# Substitutions at the interface between a minibinder and a YecA family protein

The binder covers a largely helical surface on a YecA family protein from Hyphomicrobiales. Leucines, a valine and a tyrosine lie there among serines and basic residues, and a neighbouring loop carries adjacent aspartates and an arginine.

Target sequence: MTKPKQRRGTRKARKTTMADYAMSFERLGQWISERARSPTLRHPQATSLSMLDGAVAAVVAGPVSMASEEWVCPLLGVDPDAFNHDTEEFSAIAATLMRHNAISEILSTRPESFEPLFVRSPEGEVNPQPWCMGFYAVMKLRLLVWSRLLSPNGTEHLMLRPILVHCIDDAGRPLLPPARRTLGTQPIVQNAWRDIPATVEALRQFWMPIRFKRGA

Starting minibinder, 93 residues: SEEEAEEEARELLKKLAKKIKALAEVLTVLFNHGVLSPKDVKEALKAVKGKKTNRELAEAIMEVLEKLPEYKRRGDTVEVIVDFLDEFEELAQ

A model of the two together, with the target as the first chain:
């Protein structure tokens, strides 16, 4: 009467994961750059892979458990209502969420192994600015929640200094005033990036008791 | 009694000073991080005029934020502002 039915694949259900949809990180970086240059597409807040990685780290280590759509869509310049599983937009979202989960796992199990995806010159010099700007962009989604660590009054703002010393304001000027960019008379900007992995884990620990109480 | 009125006035002035400092800190954070332009700060100061409680202040600040082109509603933002004002009042001593 009919074709024999293929057994419903437990394999199909298990094979359909984020990894099955995710583009590679190399392609994600290229995809972001192309999207940032488009005159017709929604402009992404993250304009490089490094900037996206900093943003993802801020979500993982931050004070609020955010719904994926809230942070991923503005970062990638994707309309949450305009895509499906067959699109490159979904493939970019999947890769971003895989990085989120990888960072979360690394920090919770081997925080000393966390390696931010910094821009590097061909000579191997680290440029942490795109990464730190991505971190800061996510902080601005919940700016007032972060405000205890941003207020110039007190000492808690020093926790963010390894990240914020690399950030610029909308006019392209250093975000931090000169007094906070130096130790004595020595600028800290050349070496502060080395503290970023530890800073991210310290932030995750700082926010952990608060993150689950707010829930928003 | 005159003594009771003087004590009450001193406590009200002390409380007002703490609220002013907390309000200034909230607006300073928003301004320093590019959320509020100088014009928006002036609008926020107008909006909070005459407000007494931290909830009223937070709601006034939130109304300014909601008018900004890039601002999107974000969960309990009024409650976050209330918590910030309360917390900073404690720190202001």

Helices 2 and 5 of the binder rest against the target's stretch from Leu143 to Ser151, and helix 2 also reaches target Tyr136 and Leu175. All structures and outcomes here come from computational prediction, not from an assay. Each candidate introduces substitutions into the baseline, the best binder design up to that point, and is compared with it.

## H33L+D83Y

H33L+D83Y likely makes a poorer binder than the baseline. Binder His33, on helix 2, hydrogen-bonds to target Tyr136 and nestles among that residue, Leu143, Leu150 and Leu175, whereas binder Asp83, on helix 5, only grazes target Arg214. Leucine cannot form the hydrogen bond, a plausible cause of the loss, but the candidate cannot be placed reliably on the target.

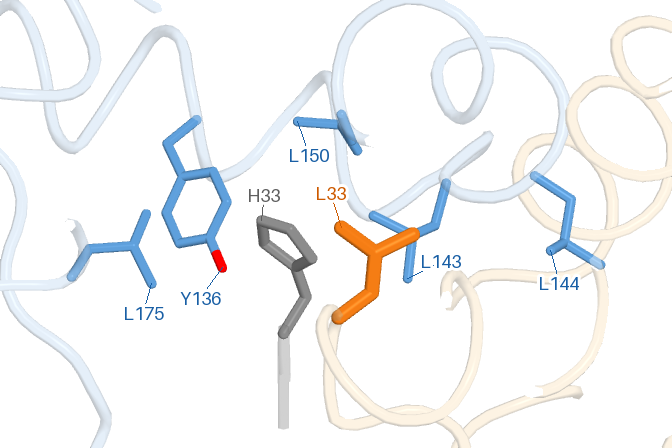
H33L overlaid on the baseline pose, with the old side chain gray, the new one orange, and target Tyr136, Leu143, Leu144, Leu150 and Leu175 blue. Each close-up shows one of several predicted models, with close polar atoms joined by dashes; the description keeps to bonds found in a majority of the models.

## H33M+G34K

H33M+G34K is probably a worse binder. Methionine lacks the polar ring of binder His33, and lysine replaces a loop glycine that lay at the edge of target Asp170. A favorable charge pairing is conceivable there, but the binding mode is too uncertain to show one.

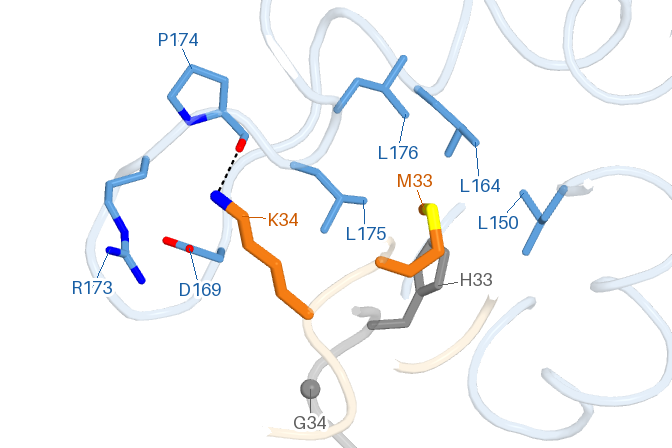
H33M+G34K with target Leu150, Asp169, Arg173 and Leu175.

## R74M+F88V

The predicted binding outcome for R74M+F88V, relative to the baseline, is a wash. Binder Arg74, in a loop, hydrogen-bonds to the backbone of target Leu141 but lies close to the like-charged target Arg142. Methionine removes both the bond and the repulsion, which may cancel. Binder position 88, on helix 5, has little contact before or after, and the baseline stands.

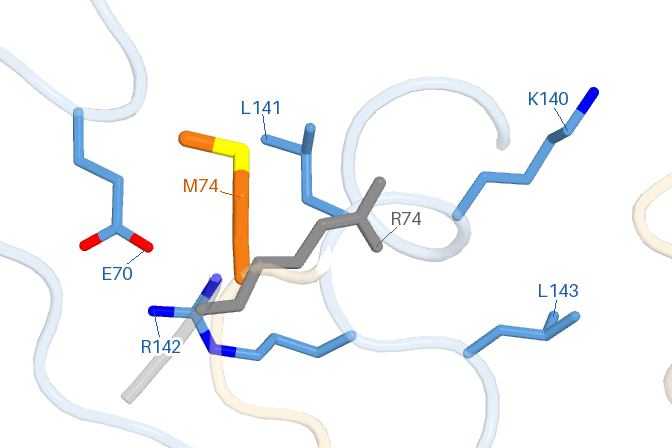
R74M with target Lys140, Leu141 and Arg142.

## G34D+F84T

Predicted affinity following G34D+F84T is much higher. Binder Asp34 hydrogen-bonds to the backbone of target Asp170, despite the negative charges on that residue and Asp169. On helix 5, Thr84 trades the phenylalanine's contact with target Ser147 for a hydrogen bond to the backbone of target Leu144. Binder Phe88 now meets Ser147, suggesting that the smaller residue lets the helix settle differently. Both substitutions enter the baseline.

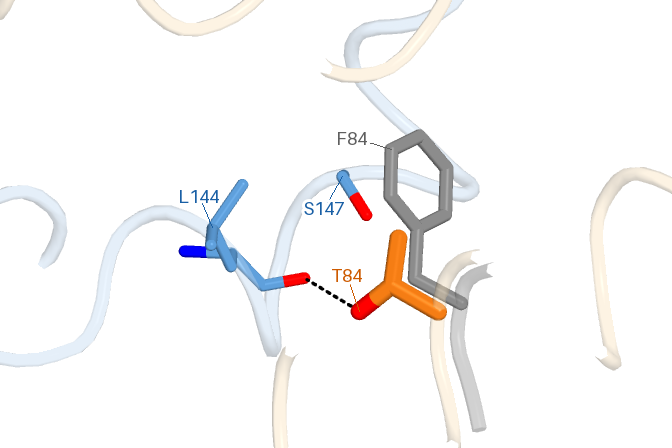
F84T with target Leu144 and Ser147.

## D34G+D83K

D34G+D83K probably makes no real difference to affinity. Binder Gly34 gives up the contacts with target Asp170, Lys83 finds no lasting partner, and the Thr84 hydrogen bond also disappears. The preceding gain may therefore owe more to removing Phe84 than to either hydrogen bond, although D83K clouds the comparison. The baseline keeps Asp34.

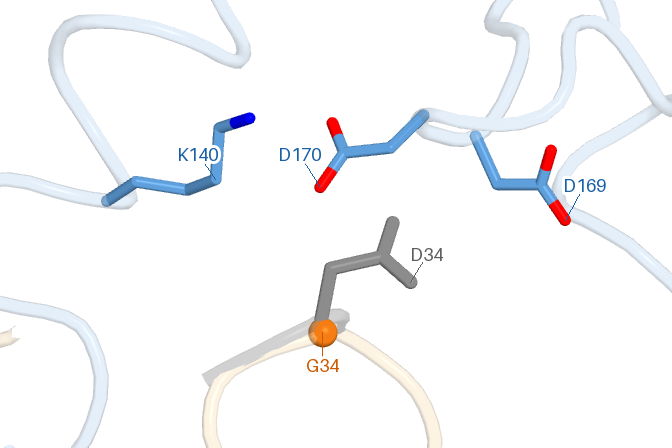
D34G with target Lys140, Asp169 and Asp170.

## D34Y+I81N

When D34Y+I81N is introduced into the baseline, predicted binding is greatly weakened. The binder loses both the aspartate that engaged target Asp170 and Ile81, which lay against target Leu144 from helix 5. A polar amide suits a leucine surface poorly, and tyrosine may crowd the loop, but no dependable pose is available to test either explanation.

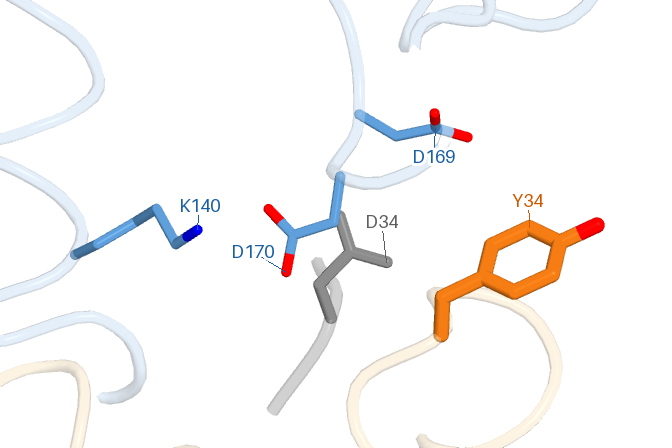
D34Y overlaid on the baseline pose, with target Lys140, Asp169 and Asp170.

## D34N+F88S

D34N+F88S likely gives a poorer binder than the baseline. Binder Asn34 keeps the backbone hydrogen bond to target Asp170 without the charge repulsion, so suspicion falls on position 88. Serine there loses the phenylalanine's contacts with target Ser147 and Ser151, and the salt bridge from neighbouring binder Glu87 to target Arg148 goes too.

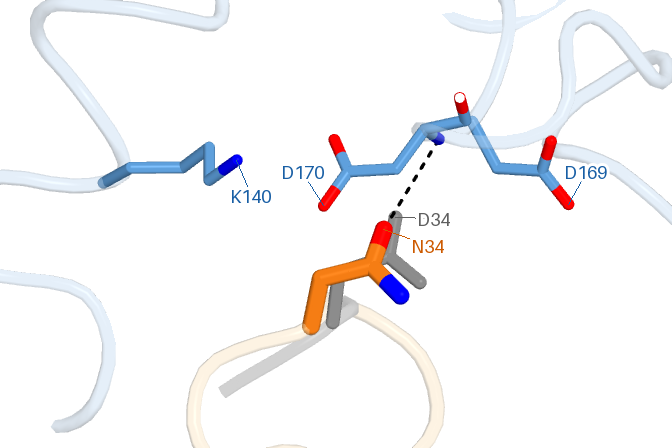
D34N with target Lys140, Asp169 and Asp170.

## E25Y+V29L+I81Y+E87Q

E25Y+V29L+I81Y+E87Q is probably a far worse binder. On the baseline's helix 2, Glu25 hydrogen-bonds to target Asn153, and Val29 fits against target Leu143, Ser147 and Leu150. The candidate enlarges both residues, along with binder Ile81, and removes the charge that paired with target Arg148. Crowding is a reasonable inference, although its position on the target is unresolved.

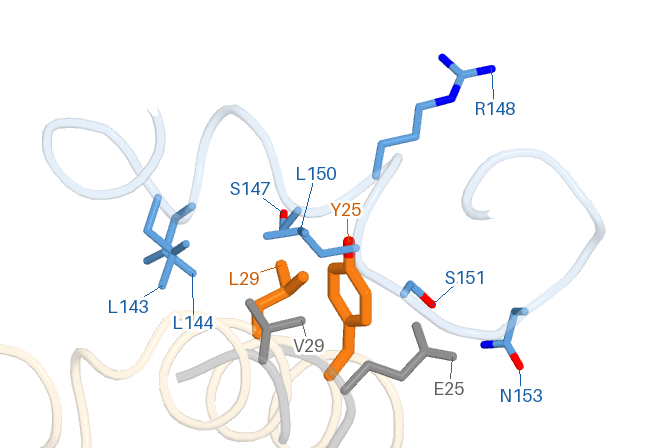
E25Y+V29L overlaid on the baseline pose, with target Leu143, Ser147, Leu150 and Asn153.

## H33E+D83Q

Against the baseline, the computed binding outcome for H33E+D83Q is a large loss. Glutamate would bring a negative charge into the leucine-lined site of binder His33, where shedding water is costly. This seems a likelier cause than the change at peripheral binder Asp83, though no trustworthy complex emerges.

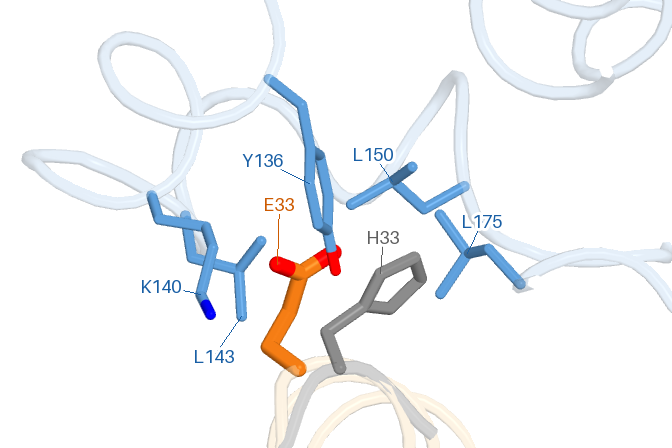
H33E overlaid on the baseline pose, with target Tyr136, Leu143, Leu150 and Leu175.

## I20N+D34R

Modelled affinity after I20N+D34R turns out higher. Binder Arg34 replaces repulsion with a salt bridge to target Asp169 and hydrogen-bonds to the backbone of target Pro174. It also approaches the like-charged target Arg173, which now pairs with Glu6 on binder helix 1. These polar gains appear to outweigh some lost packing at binder Val29 and His33. Binder position 20, in a loop, has no persistent target contact in either form. Both substitutions are carried forward.

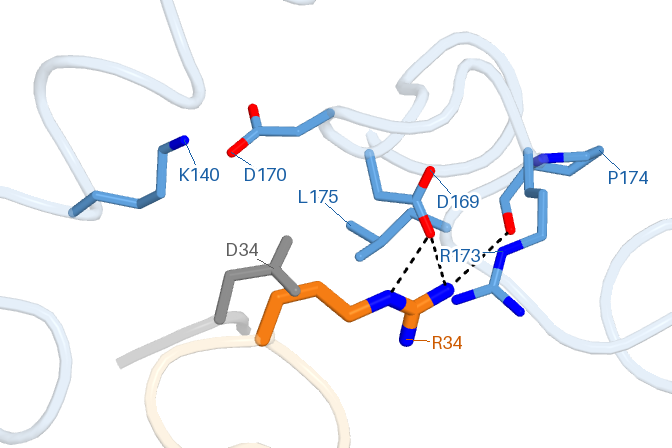
D34R with target Asp169, Asp170, Arg173 and Pro174.

## H33L+R34Y

H33L+R34Y probably brings a large loss in affinity. It removes the binder side chains that hydrogen-bond to target Tyr136 and form the salt bridge with target Asp169. Losing adjacent polar anchors could explain why the candidate has no well-defined placement, but their shares cannot be separated.

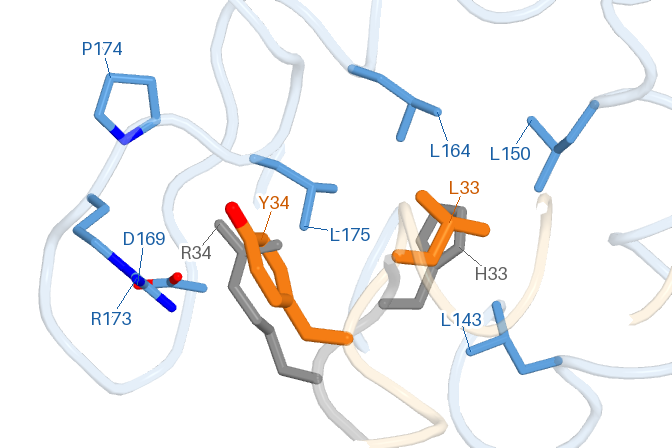
H33L+R34Y with target Leu143, Leu150, Asp169 and Arg173.

## V26L+L30F+V35H+L91E

With V26L+L30F+V35H+L91E in the baseline, expected binding is essentially unchanged. On binder helix 2, Leu26 remains marginal, while Phe30 keeps the leucine's contact with target Leu144 and adds Leu143. At formerly peripheral binder positions, His35 hydrogen-bonds to the backbone of target Lys140 and Glu91 pairs with target Arg148. However, the pose shifts and binder Glu6 and Arg34 lose their salt bridges, perhaps offsetting the additions. The candidate is not retained.

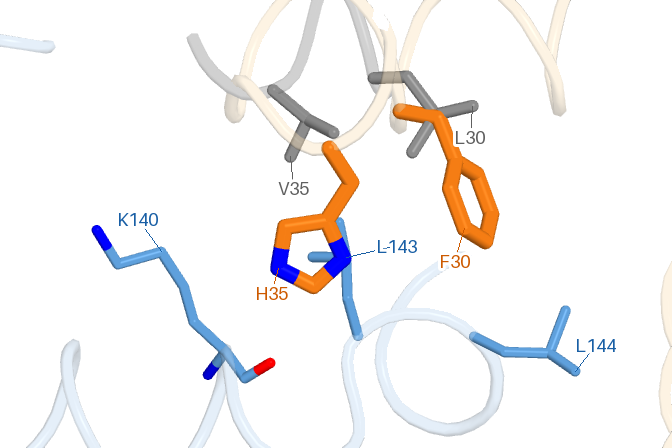
L30F+V35H with target Lys140, Leu143 and Leu144.

## E6A+E70Q+E87K+L91F

E6A+E70Q+E87K+L91F likely yields a far poorer binder than the baseline. Binder Ala6 cannot pair with target Arg173, and Lys87 sets a positive side chain against target Arg148. The binder shifts, and its Val80 leaves target Leu144. Removing the repulsion between binder Glu70 and target Asp170, and bringing Phe91 onto target Asn153, apparently fail to compensate.

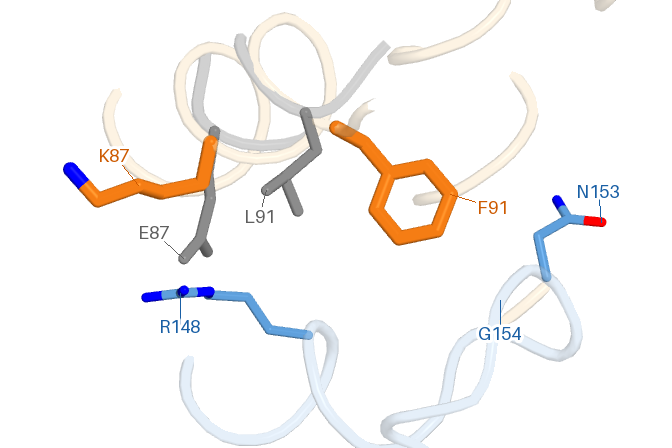
E87K+L91F with target Arg148, Asn153 and Gly154.

## R74E+D76N

R74E+D76N is probably a neutral change. Binder position 74 loses its hydrogen bond, made in this baseline to the backbone of target Lys140, and the new glutamate lies near the target's Glu70. In the same binder loop, Asn76 touches target Leu144 as the aspartate did. The arginine thus appears dispensable, and the baseline is unchanged.

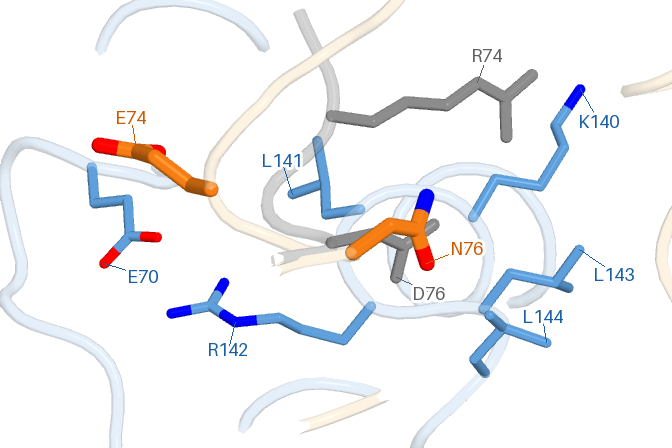
R74E+D76N with target Glu70, Lys140 and Leu144.

## R74Y+T84L

The predicted binding outcome for R74Y+T84L is a loss relative to the baseline. Binder Tyr74 lies against target Lys140 instead of hydrogen-bonding to it, and Leu84 presses on target Leu144 and Ser147, which threonine only brushed. These contacts do not by themselves explain the loss, although a preference for a small residue at 84 would agree with G34D+F84T.

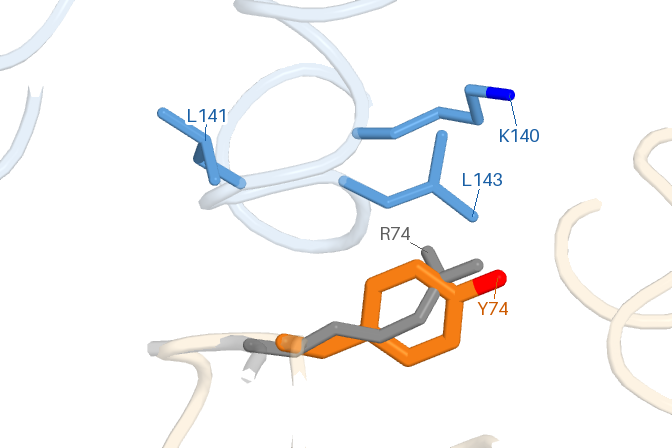
R74Y with target Lys140, Leu141 and Leu143.

## K21M+L30K

Computed affinity following K21M+L30K is much lower. On binder helix 2, Lys21 scarcely reaches target Asn153, whereas Leu30 sits directly on target Leu144. Placing a charge in that hydrophobic contact is the more plausible cause, though the new arrangement cannot be modelled with confidence.

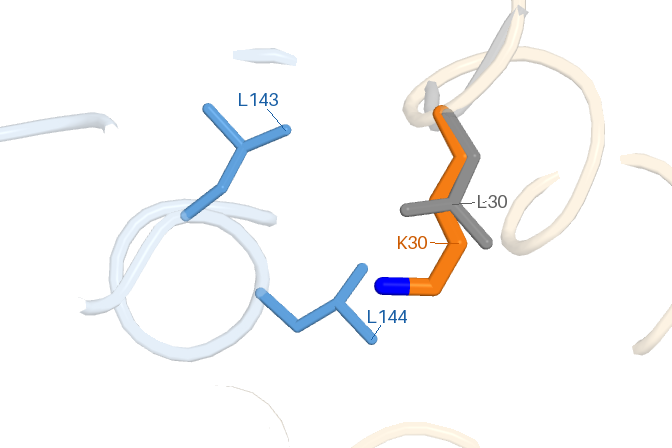
L30K overlaid on the baseline pose, with target Leu143 and Leu144.

## R34D+R74Y+D76I+E87F

R34D+R74Y+D76I+E87F reads as a probable gain in affinity. Binder Asp34 exchanges the salt bridge with target Asp169 for the backbone hydrogen bond to target Asp170. Binder Tyr74, Ile76 and Phe87 rest on target Lys140, Leu144 and Arg148 respectively, the partners of their charged predecessors. Isoleucine suits a leucine surface, and aromatic rings can cover the long stems of basic side chains, so better nonpolar packing may be responsible. No single substitution can be credited, and all enter the baseline.

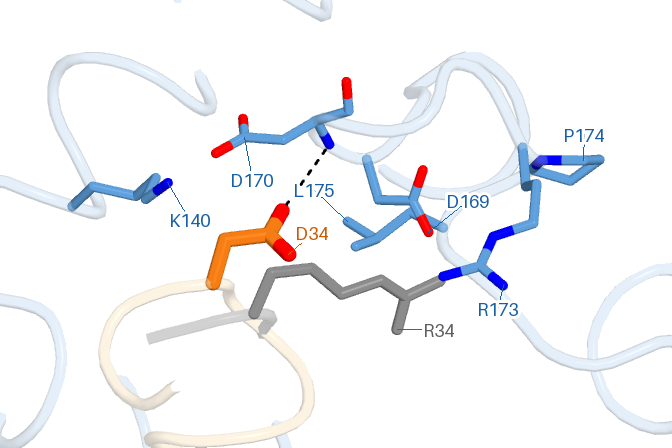
R34D with target Asp169, Asp170, Arg173 and Pro174.

## E6K+R73L

When E6K+R73L is introduced, binding is predicted to weaken. Binder Lys6 turns a salt bridge with target Arg173 into a like-charge encounter, and a new bridge from binder Glu3 to that arginine seems not to make up for it. Binder loop position 73 only skims the target in either form, which points toward the charge reversal.

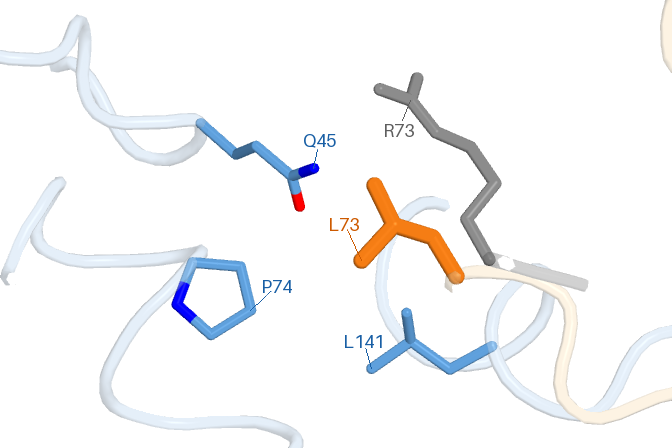
R73L with target Gln45, Pro74 and Leu141.

## The resulting design and the target's preferences

The best design overall is the R34D+R74Y+D76I+E87F candidate. It differs from the start by I20N+G34D+R74Y+D76I+F84T+E87F, has a confidently modelled interface, and is predicted to bind far better.

Final sequence: SEEEAEEEARELLKKLAKKNKALAEVLTVLFNHDVLSPKDVKEALKAVKGKKTNRELAEAIMEVLEKLPEYKRYGITVEVIVDTLDFFEELAQ

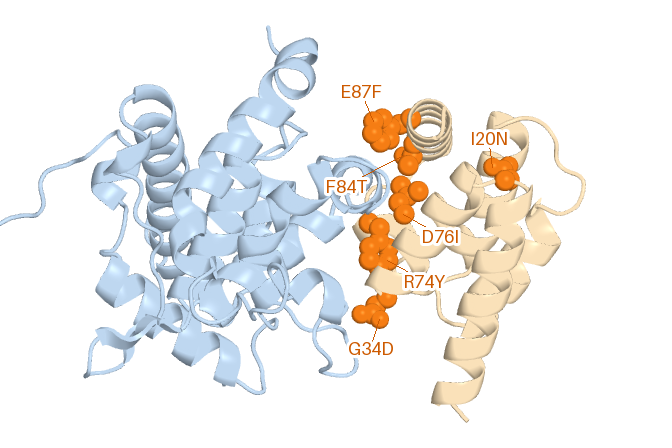
The final complex, with the target pale blue, the binder pale orange, and side chains that differ from the start as orange spheres.

The predictions favor a nonpolar centre, with binder Val26, Leu30, Ile76 and Val80 around target Leu144, and binder Val29 against target Leu143 and Ser147. Beside it, they favor histidine at binder position 33, which both fills a leucine-lined site and hydrogen-bonds to target Tyr136. Every candidate replacing it fares worse, though always with a second substitution. Binder helix 5 appears best served by a small residue such as threonine at 84 and by phenylalanine at 88, over target Ser147 and Ser151.

The rim allows more variety. Aspartate and arginine at binder position 34 each appear in improved designs, and position 74 accepts several chemistries. The best design sets binder Tyr74 and Phe87 against target Lys140 and Arg148, Glu25 against target Ser151 and Asn153, and Glu6 opposite target Arg173. As inferences from combined substitutions, the predictions disfavor polar or charged residues at binder positions 30 and 81, added bulk at 29, 81 and 84, and positive charge at 6 or 87, where the binder faces the target's arginines.